The target is a secreted protein/lipoprotein from Frankiaceae: MAPVGAATLAAYRGMWEDWVALAATGDYQNPRLANHASGRALSLIYKAIYKDRAAGLHSEGRPVLSPKIVAMTPESSPDRATVSDCVDTSPWVSVRSTGERQADSPSGRHAVQALAVLGNGMWKVDQLVIQDLGTC

The starting design is a 69-residue minibinder: SILEKLREALGGIASEDDIEFLAEQFERLRNAPEERAERALALFVAMTGLSPETEARLRGFWREVRAEN

Co-folded model of the target and the binder:
Amino acid sequence: MAPVGAATLAAYRGMWEDWVALAATGDYQNPRLANHASGRALSLIYKAIYKDRAAGLHSEGRPVLSPKIVAMTPESSPDRATVSDCVDTSPWVSVRSTGERQADSPSGRHAVQALAVLGNGMWKVDQLVIQDLGTC
Amino acid sequence: SILEKLREALGGIASEDDIEFLAEQFERLRNAPEERAERALALFVAMTGLSPETEARLRGFWREVRAEN
């Protein structure tokens, strides 16, 4: 894999790792959220963790990722990349603070599209779309 | 109000839903320790992709909110 493509996918996976770690504690204002995300992608993650915490929930486990780069632009010196993924959330579950599992939580595979952007020598996901369950 | 000032600063730049969410978070963090408040502000700036000028206004407004204790 070309080095720039590897760096892009590392940022994409890093965003999910940050999300998983902070969703486990409900720490939605930790600056780690911005290590690999910006813009609307960061807003989506922040709001998701905030919403769970407001409902007395946190997350356990982690999703299974299978990302691939769809396009990089401009071709000769890319600073934008589109990533496509089929994210399986089955092993990533919502849990009440009492330890009880959220029995009716939807889980399974979601098609995901991400726009990663290079800025100040760092790739971050700036836009993120997570489609409904069963779209992949 | 915090909400009205954020509307003035971010209208046309951020959605009304985002502005309302930010106002709620600013109110929740009014009395937070400075380190936590500064970290949260950095996240809000990163979420909105603000110009340096808009970022400076938001940071000035945030300092005013916290000084009103």
């Amino acid at each position: 894999m070309a080095p720039v493509g590897a760096a892009t996918l590392a940022a994409y996976r890093g965003m999910w790792e940050d999300w998983v770690a902070l969703a486990a504690t409900g720490d939605y204002q930790n600056p780690r959220l911005a290590n690999h995300a910006s813009g609307r992608a960061l807003s989506l993650i922040y709001k998701a963790i905030y919403k769970d915490r407001a409902a007395g929930l946190h997350s356990e486990g982690r999703p299974v990722l299978s990302p691939k780069i769809v396009a990089m632009t401009p071709e000769s010196s890319p600073d934008r990349a589109t990533v496509s993924d089929c994210v399986d959330t089955s092993p990533w579950v919502s849990v009440r603070s009492t330890g009880e599992r959220q029995a009716d939580s939807p889980s399974g595979r979601h098609a995901v599209q991400a726009l990663a952007v290079l800025g100040n020598g760092m790739w971050k996901v700036d836009q993120l779309v997570i489609q409904d369950l069963g779209t992949c | 109000s915090i909400l009205e000032k954020l509307r003035e600063a971010l209208g046309g730049i951020a959605s009304e839903d985002d502005i309302e969410f930010l106002a709620e978070q600013f109110e929740r963090l009014r009395n937070a320790p400075e380190e936590r408040a500064e970290r949260a502000l950095a996240l809000f700036v990163a979420m909105t992709g603000l110009s340096p000028e808009t970022e400076a206004r938001l940071r000035g407004f945030w300092r005013e909110v916290r000084a009103e204790n």

The site is mostly helical. Binder helix 2 lies against target Tyr46, Lys47 and Tyr50, while helix 3 covers target Gln29, Pro31, Gly39, Leu42 and Ser43 and also reaches Tyr46. All structures and binding outcomes here come from computation, and none has been measured. Each candidate is made from, and compared with, the best design so far, called the incumbent.

## Candidate 1: Glu24 to His

Predicted affinity after Glu24 to His stands below that of the incumbent. Glu24, on helix 2, rests against target Tyr50 and hydrogen-bonds to it. Histidine may be a poorer partner for the tyrosine hydroxyl, though this candidate yields no reliable pose to inspect.

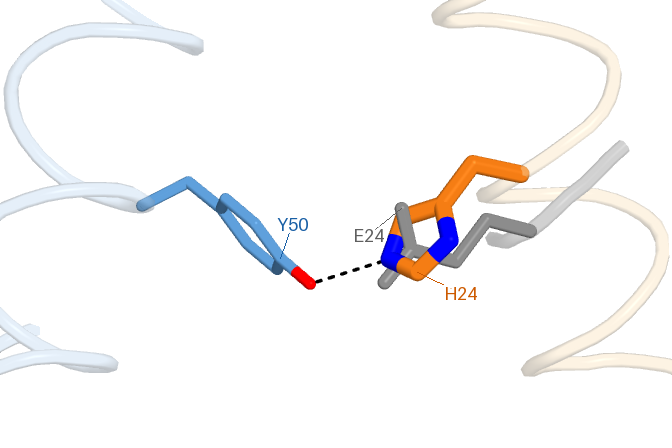
Glu24 to His beside target Tyr50, with the old side chain gray, the new one orange and the target blue. In every panel, a dashed line is a polar contact in that particular model; the description keeps to bonds found in a majority of the models.

## Candidate 2: Ala46 to Leu, Met47 to Ile

Computed affinity following Ala46 to Leu and Met47 to Ile turns out far lower, and the binder cannot be confidently placed. On helix 3, Ala46 makes a backbone-to-backbone hydrogen bond with target Gly39, while Met47 lies across target Leu42, Ser43 and Tyr46. Added bulk or branching could spoil that close approach, but either replacement may be responsible.

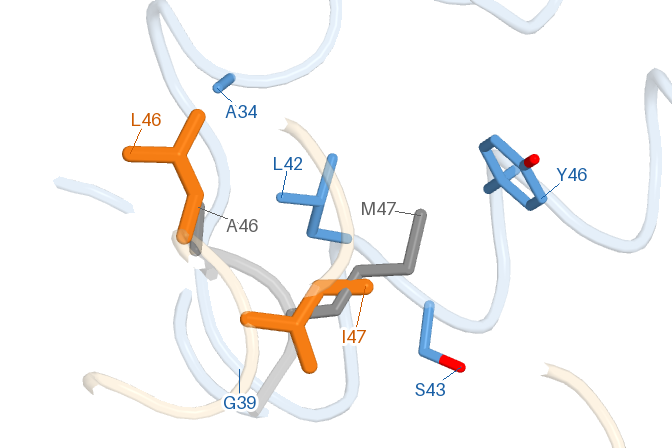
Ala46 to Leu and Met47 to Ile, with target Ala34, Gly39, Leu42, Ser43 and Tyr46.

## Candidate 3: Leu43 to Tyr

Introduced into helix 3, Leu43 to Tyr is a large setback for predicted binding. Leu43 nestles among target Gln29, Leu42 and Tyr46. With tyrosine no convincing complex emerges, which suggests the space cannot accept a long ring with a polar tip.

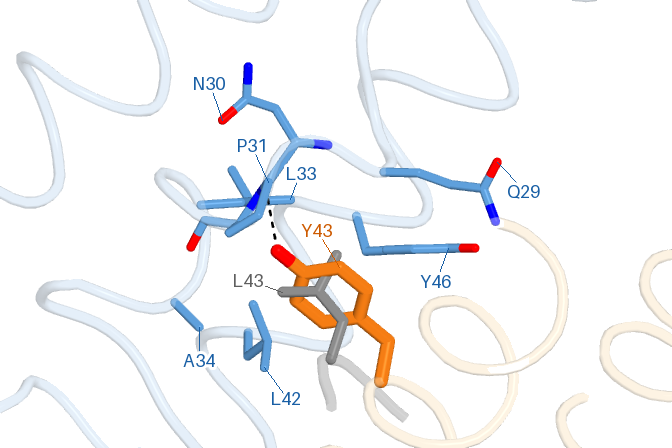
Leu43 to Tyr among target residues including Gln29, Leu42 and Tyr46.

## Candidate 4: Ala9 to Ile

The prediction for Ala9 to Ile is a better binder, and it becomes the incumbent. Neither residue keeps a contact with the target from this spot on helix 1. The larger hydrophobic side chain may improve the binder's own packing.

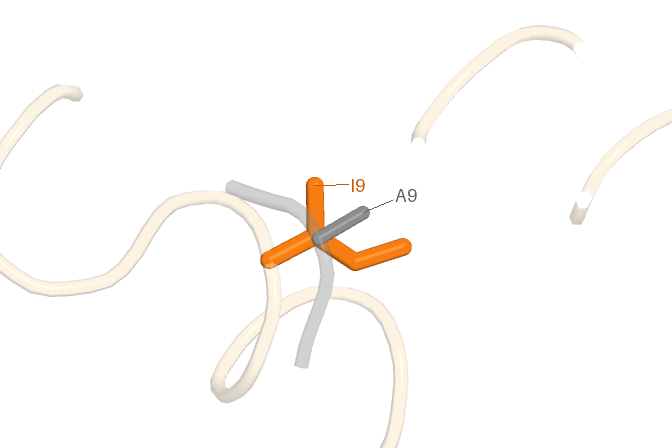
Ala9 to Ile, with no target residue close enough to draw.

## Candidate 5: Arg36 to Met, Met47 to Leu

Modelled affinity after Arg36 to Met and Met47 to Leu stands far below the incumbent's, with no trustworthy pose. Arg36 only grazes target Gln29, whereas Met47 meets target Leu42, Ser43 and Tyr46. Losing the flexible methionine at 47 is the likelier cause, although the pairing leaves that unproven.

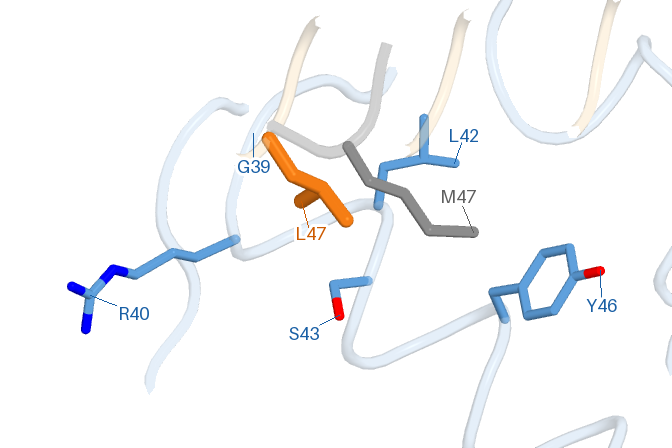
Met47 to Leu, with target Gly39, Arg40, Leu42, Ser43 and Tyr46.

## Candidate 6: Arg39 to Met

Expected affinity following Arg39 to Met turns out lower. Both side chains lean on target Pro31 from helix 3, so the contacts do not explain the drop. Arginine's charged, water-friendly tip may suit this position better.

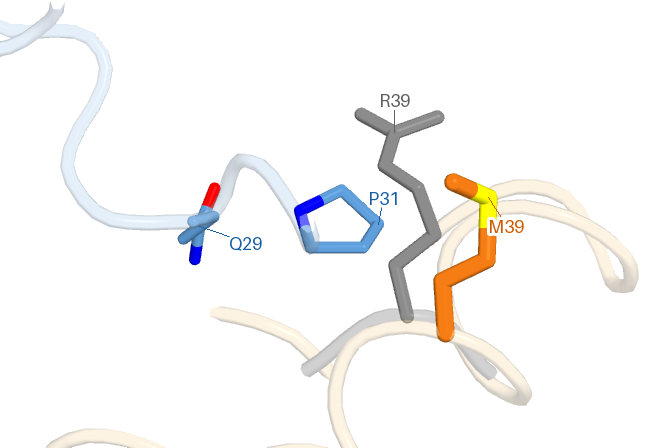
Arg39 to Met near target Gln29 and Pro31.

## Candidate 7: Leu43 to Ile

In this binder, Leu43 to Ile is a setback for modelled binding. Isoleucine keeps leucine's contacts with target Gln29 and Tyr46 and adds Asn30 and Pro31, but binder Arg28 loses a hydrogen bond to target Tyr28. Branching nearer the backbone may shift how the binder sits, offsetting the added contacts.

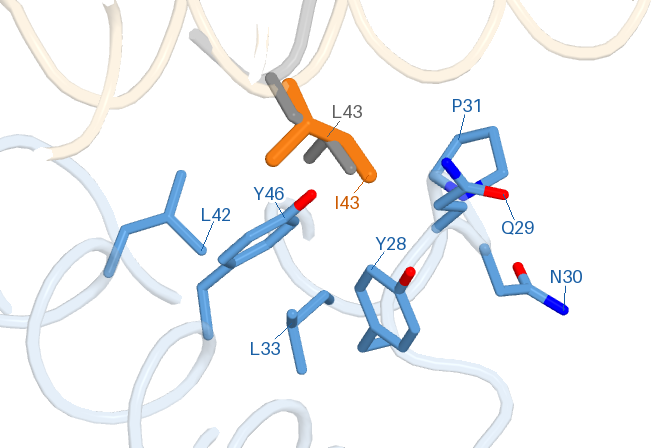
Leu43 to Ile among target residues including Tyr28, Gln29, Asn30, Pro31 and Tyr46.

## Candidate 8: Gln25 to Trp

Gln25 to Trp is predicted to make a far worse binder, with no dependable pose. From helix 2, Gln25 both touches and hydrogen-bonds to target Tyr46. A bulky indole probably cannot reproduce the amide's bond in the room available.

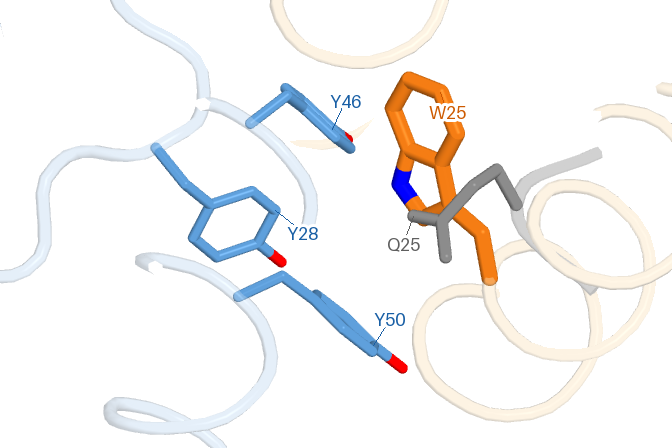
Gln25 to Trp, with target Tyr28, Tyr46 and Tyr50.

## Candidate 9: Asp18 to Glu

Computed affinity after Asp18 to Glu stands below the incumbent's. Asp18, on helix 2, forms salt bridges with target Arg40 and Lys47. Glutamate keeps the Lys47 bridge and gains a hydrogen bond to target Ser43, but lets go of Arg40. The shorter acid seems better placed to serve both positive charges.

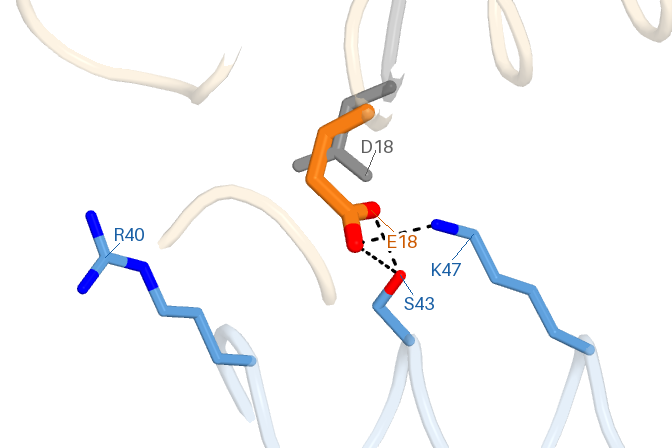
Asp18 to Glu, with target Arg40, Ser43 and Lys47.

## Candidate 10: Glu24 to Met

Predicted affinity following Glu24 to Met turns out lower. A hydrogen bond to target Tyr50 gives way to simple packing against it. Together with the histidine result, this suggests that a carboxylate is the better partner in this arrangement.

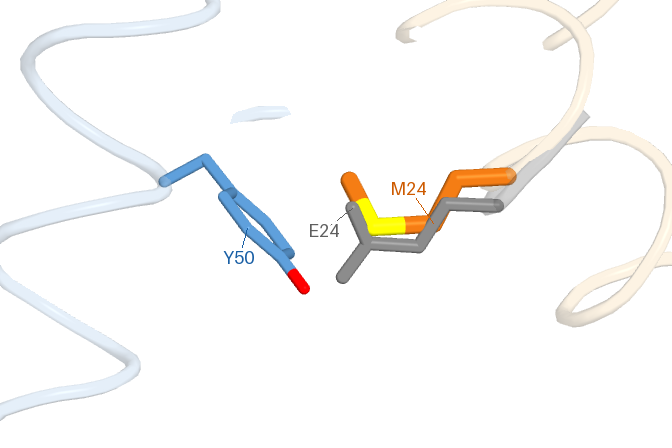
Glu24 to Met beside target Tyr50.

## Candidate 11: Trp62 to Leu

Introduced into helix 4, Trp62 to Leu is a large improvement for predicted binding, and it is carried forward. Neither residue has a lasting target contact, yet the interface adjusts. Binder Arg36 and Ala40 now lie against target Gln29 as binder Leu29 leaves it, and Glu24 settles onto target Tyr50. The smaller side chain may let the binder's helices pack into a shape that better matches the site.

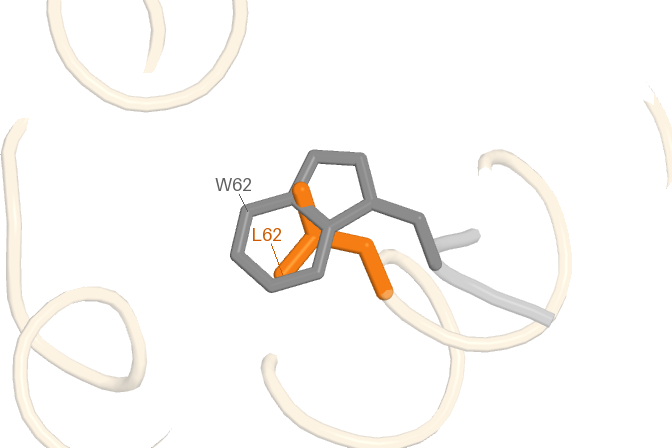
Trp62 to Leu, with no target residue near enough to show.

## Candidate 12: Gln25 to Phe

Modelled affinity after Gln25 to Phe stands far below the incumbent's, and the binder's placement becomes uncertain. Gln25 sits against target Tyr46 and Tyr50, making a hydrogen bond to the former that phenylalanine cannot supply. As with tryptophan, neighbouring tyrosines apparently do not make this a place for another ring.

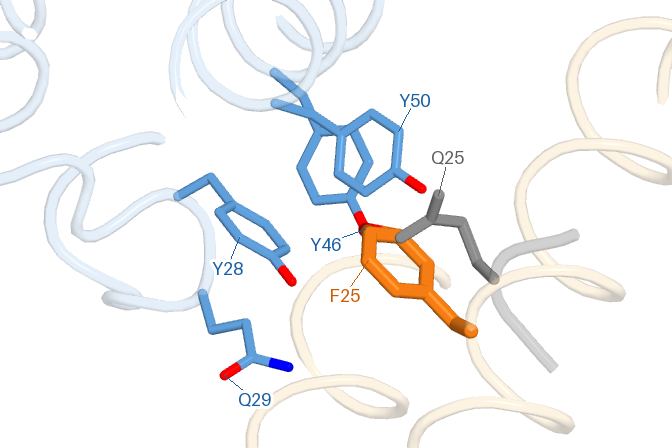
Gln25 to Phe, with target Tyr28, Gln29, Tyr46 and Tyr50.

## Candidate 13: Phe21 to Leu

Expected affinity following Phe21 to Leu turns out far lower. Phe21, on helix 2, spans target Tyr46, Lys47 and Tyr50, while leucine misses Tyr50. Binder Arg36 also loses target Gln29, and binder Phe44 loses target Tyr46. The broad, flat ring probably helps seat both helices.

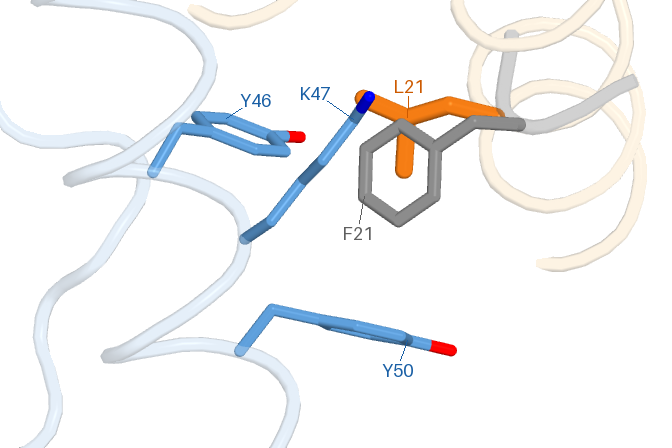
Phe21 to Leu, with target Tyr46, Lys47 and Tyr50.

## Candidate 14: Arg39 to Glu

Placed in the incumbent, Arg39 to Glu is a setback for computed binding. Contact with target Pro31 survives, but binder Arg36 slips off target Gln29. Glutamate and methionine both reach the proline and both fall short, so arginine's charge or length probably contributes.

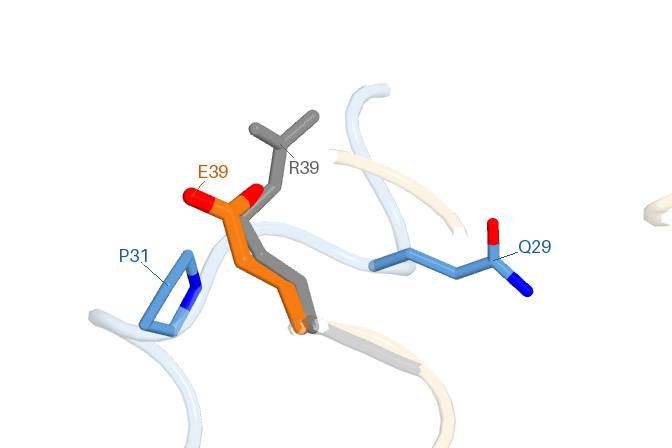
Arg39 to Glu near target Gln29 and Pro31.

## Candidate 15: Leu50 to Ala

Leu50 to Ala comes out as a better binder in the prediction and is kept. This loop position has no consistent target contact before or after, but binder Asp18 gains a hydrogen bond to target Ser43. The effect looks indirect, perhaps through a more relaxed loop.

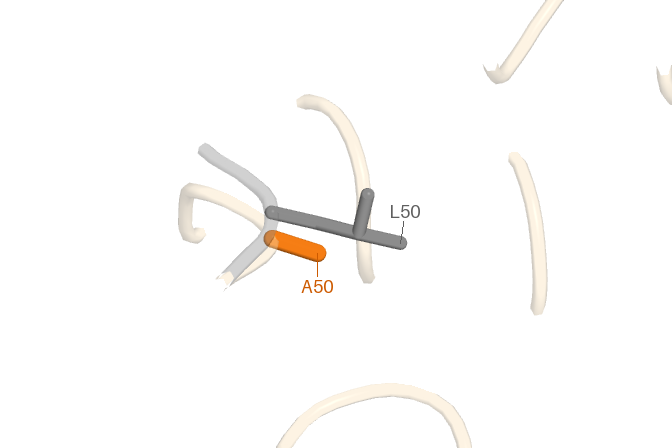
Leu50 to Ala, with no target residue within drawing range.

## Candidate 16: Ser15 to Tyr, Leu22 to Ile

Predicted affinity after Ser15 to Tyr and Leu22 to Ile stands above the incumbent's, so both are retained. Loop residue Ser15 only brushes target Arg40, whereas tyrosine lies against it, a pairing that generally suits a ring and a positive charge. Position 22, on helix 2, has no steady target partner in either form.

Binder Asp17 gains salt bridges to target Arg40 and Lys47, and Asp18 gains one to Arg40, while Glu24 loses its hold on target Tyr50. Tyrosine may help position the arginine beside the acids, but neither replacement is tested alone.

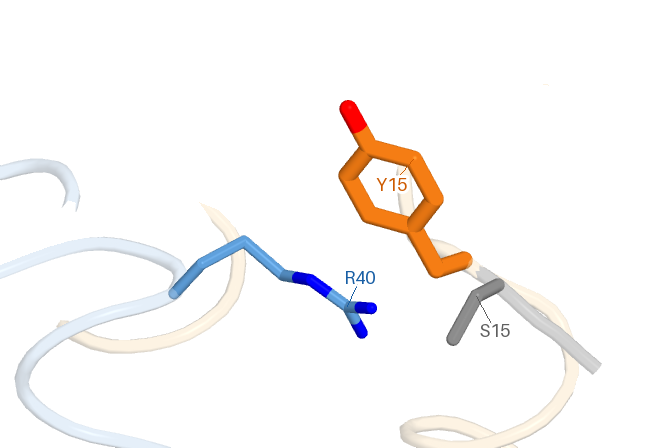
Ser15 to Tyr beside target Arg40.

## Candidate 17: Asp17 to His, Leu43 to Ile

Computed affinity following Asp17 to His and Leu43 to Ile turns out far lower. Histidine trades salt bridges with target Arg40 and Lys47 for a hydrogen bond to Arg40, and isoleucine loses leucine's contact with target Leu33. Binder Gln25 also loses its hydrogen bond to target Tyr46, while Ala40 and Met47 leave target Gln29 and Leu42, respectively. Isoleucine is unfavorable alone in candidate 7, and the missing negative charge plausibly adds to the cost.

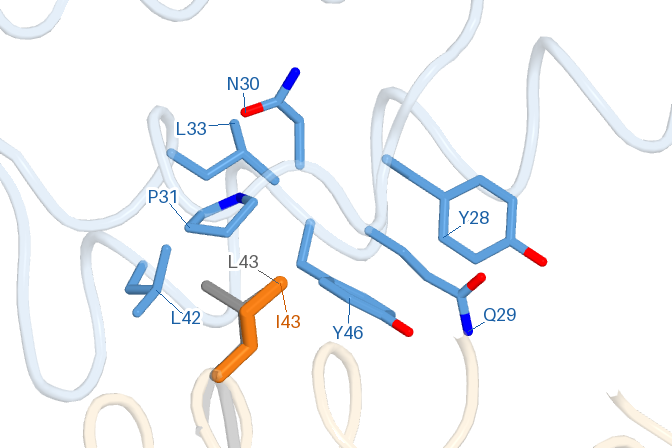
Leu43 to Ile among target residues including Gln29, Leu33, Leu42 and Tyr46.

## Candidate 18: Ile2 to Gln

Introduced into helix 1, Ile2 to Gln is roughly neutral for predicted binding, and the incumbent stays. Neither side chain holds a target contact, and a position so near the chain's end may tolerate either chemistry.

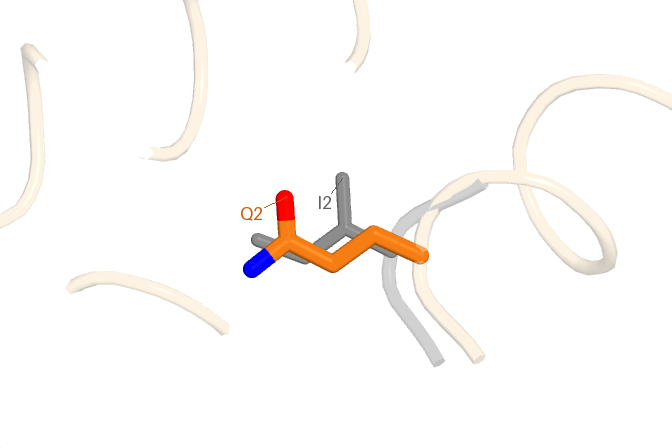
Ile2 to Gln, with no target residue close enough to appear.

## What the target wants from a binder

The best design is candidate 16, predicted to bind far better than the start. It carries Ala9 to Ile, Ser15 to Tyr, Leu22 to Ile, Leu50 to Ala and Trp62 to Leu.

Its sequence is: SILEKLREILGGIAYEDDIEFIAEQFERLRNAPEERAERALALFVAMTGASPETEARLRGFLREVRAEN

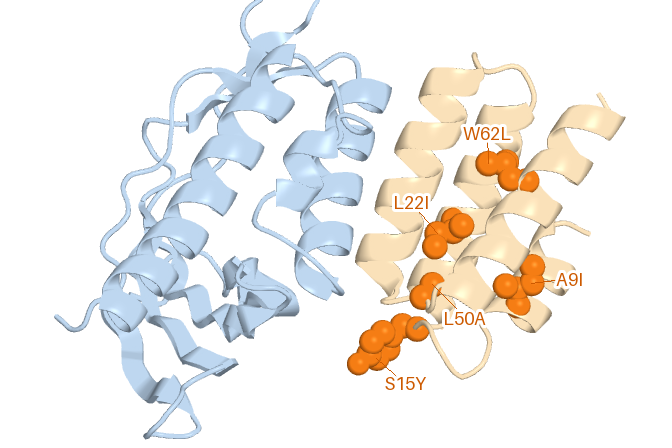
The whole final complex, with the target pale blue, the binder pale orange and side chains that differ from the start as orange spheres.

The predictions favor a close fit around target Tyr46: an aromatic ring at binder position 21, a hydrogen-bonding glutamine at 25 and leucine at 43. They also favor keeping the small Ala46 and flexible Met47, although that evidence comes only from paired replacements. Target Arg40 and Lys47 are best met by aspartates at 17 and 18, with Tyr15 alongside, and target Pro31 by arginine at 39. Glutamate is preferred at 24 while it reaches target Tyr50, a contact that binder Arg28 supplies in the final design.

The replacements to avoid, by these predictions, are rings at 25, tyrosine or isoleucine at 43, a smaller aliphatic residue at 21 and a longer acid at 18. Positions away from the target matter too: Ile9, Ala50 and especially Leu62 each raise predicted affinity, probably by shaping the fold that presents the interface.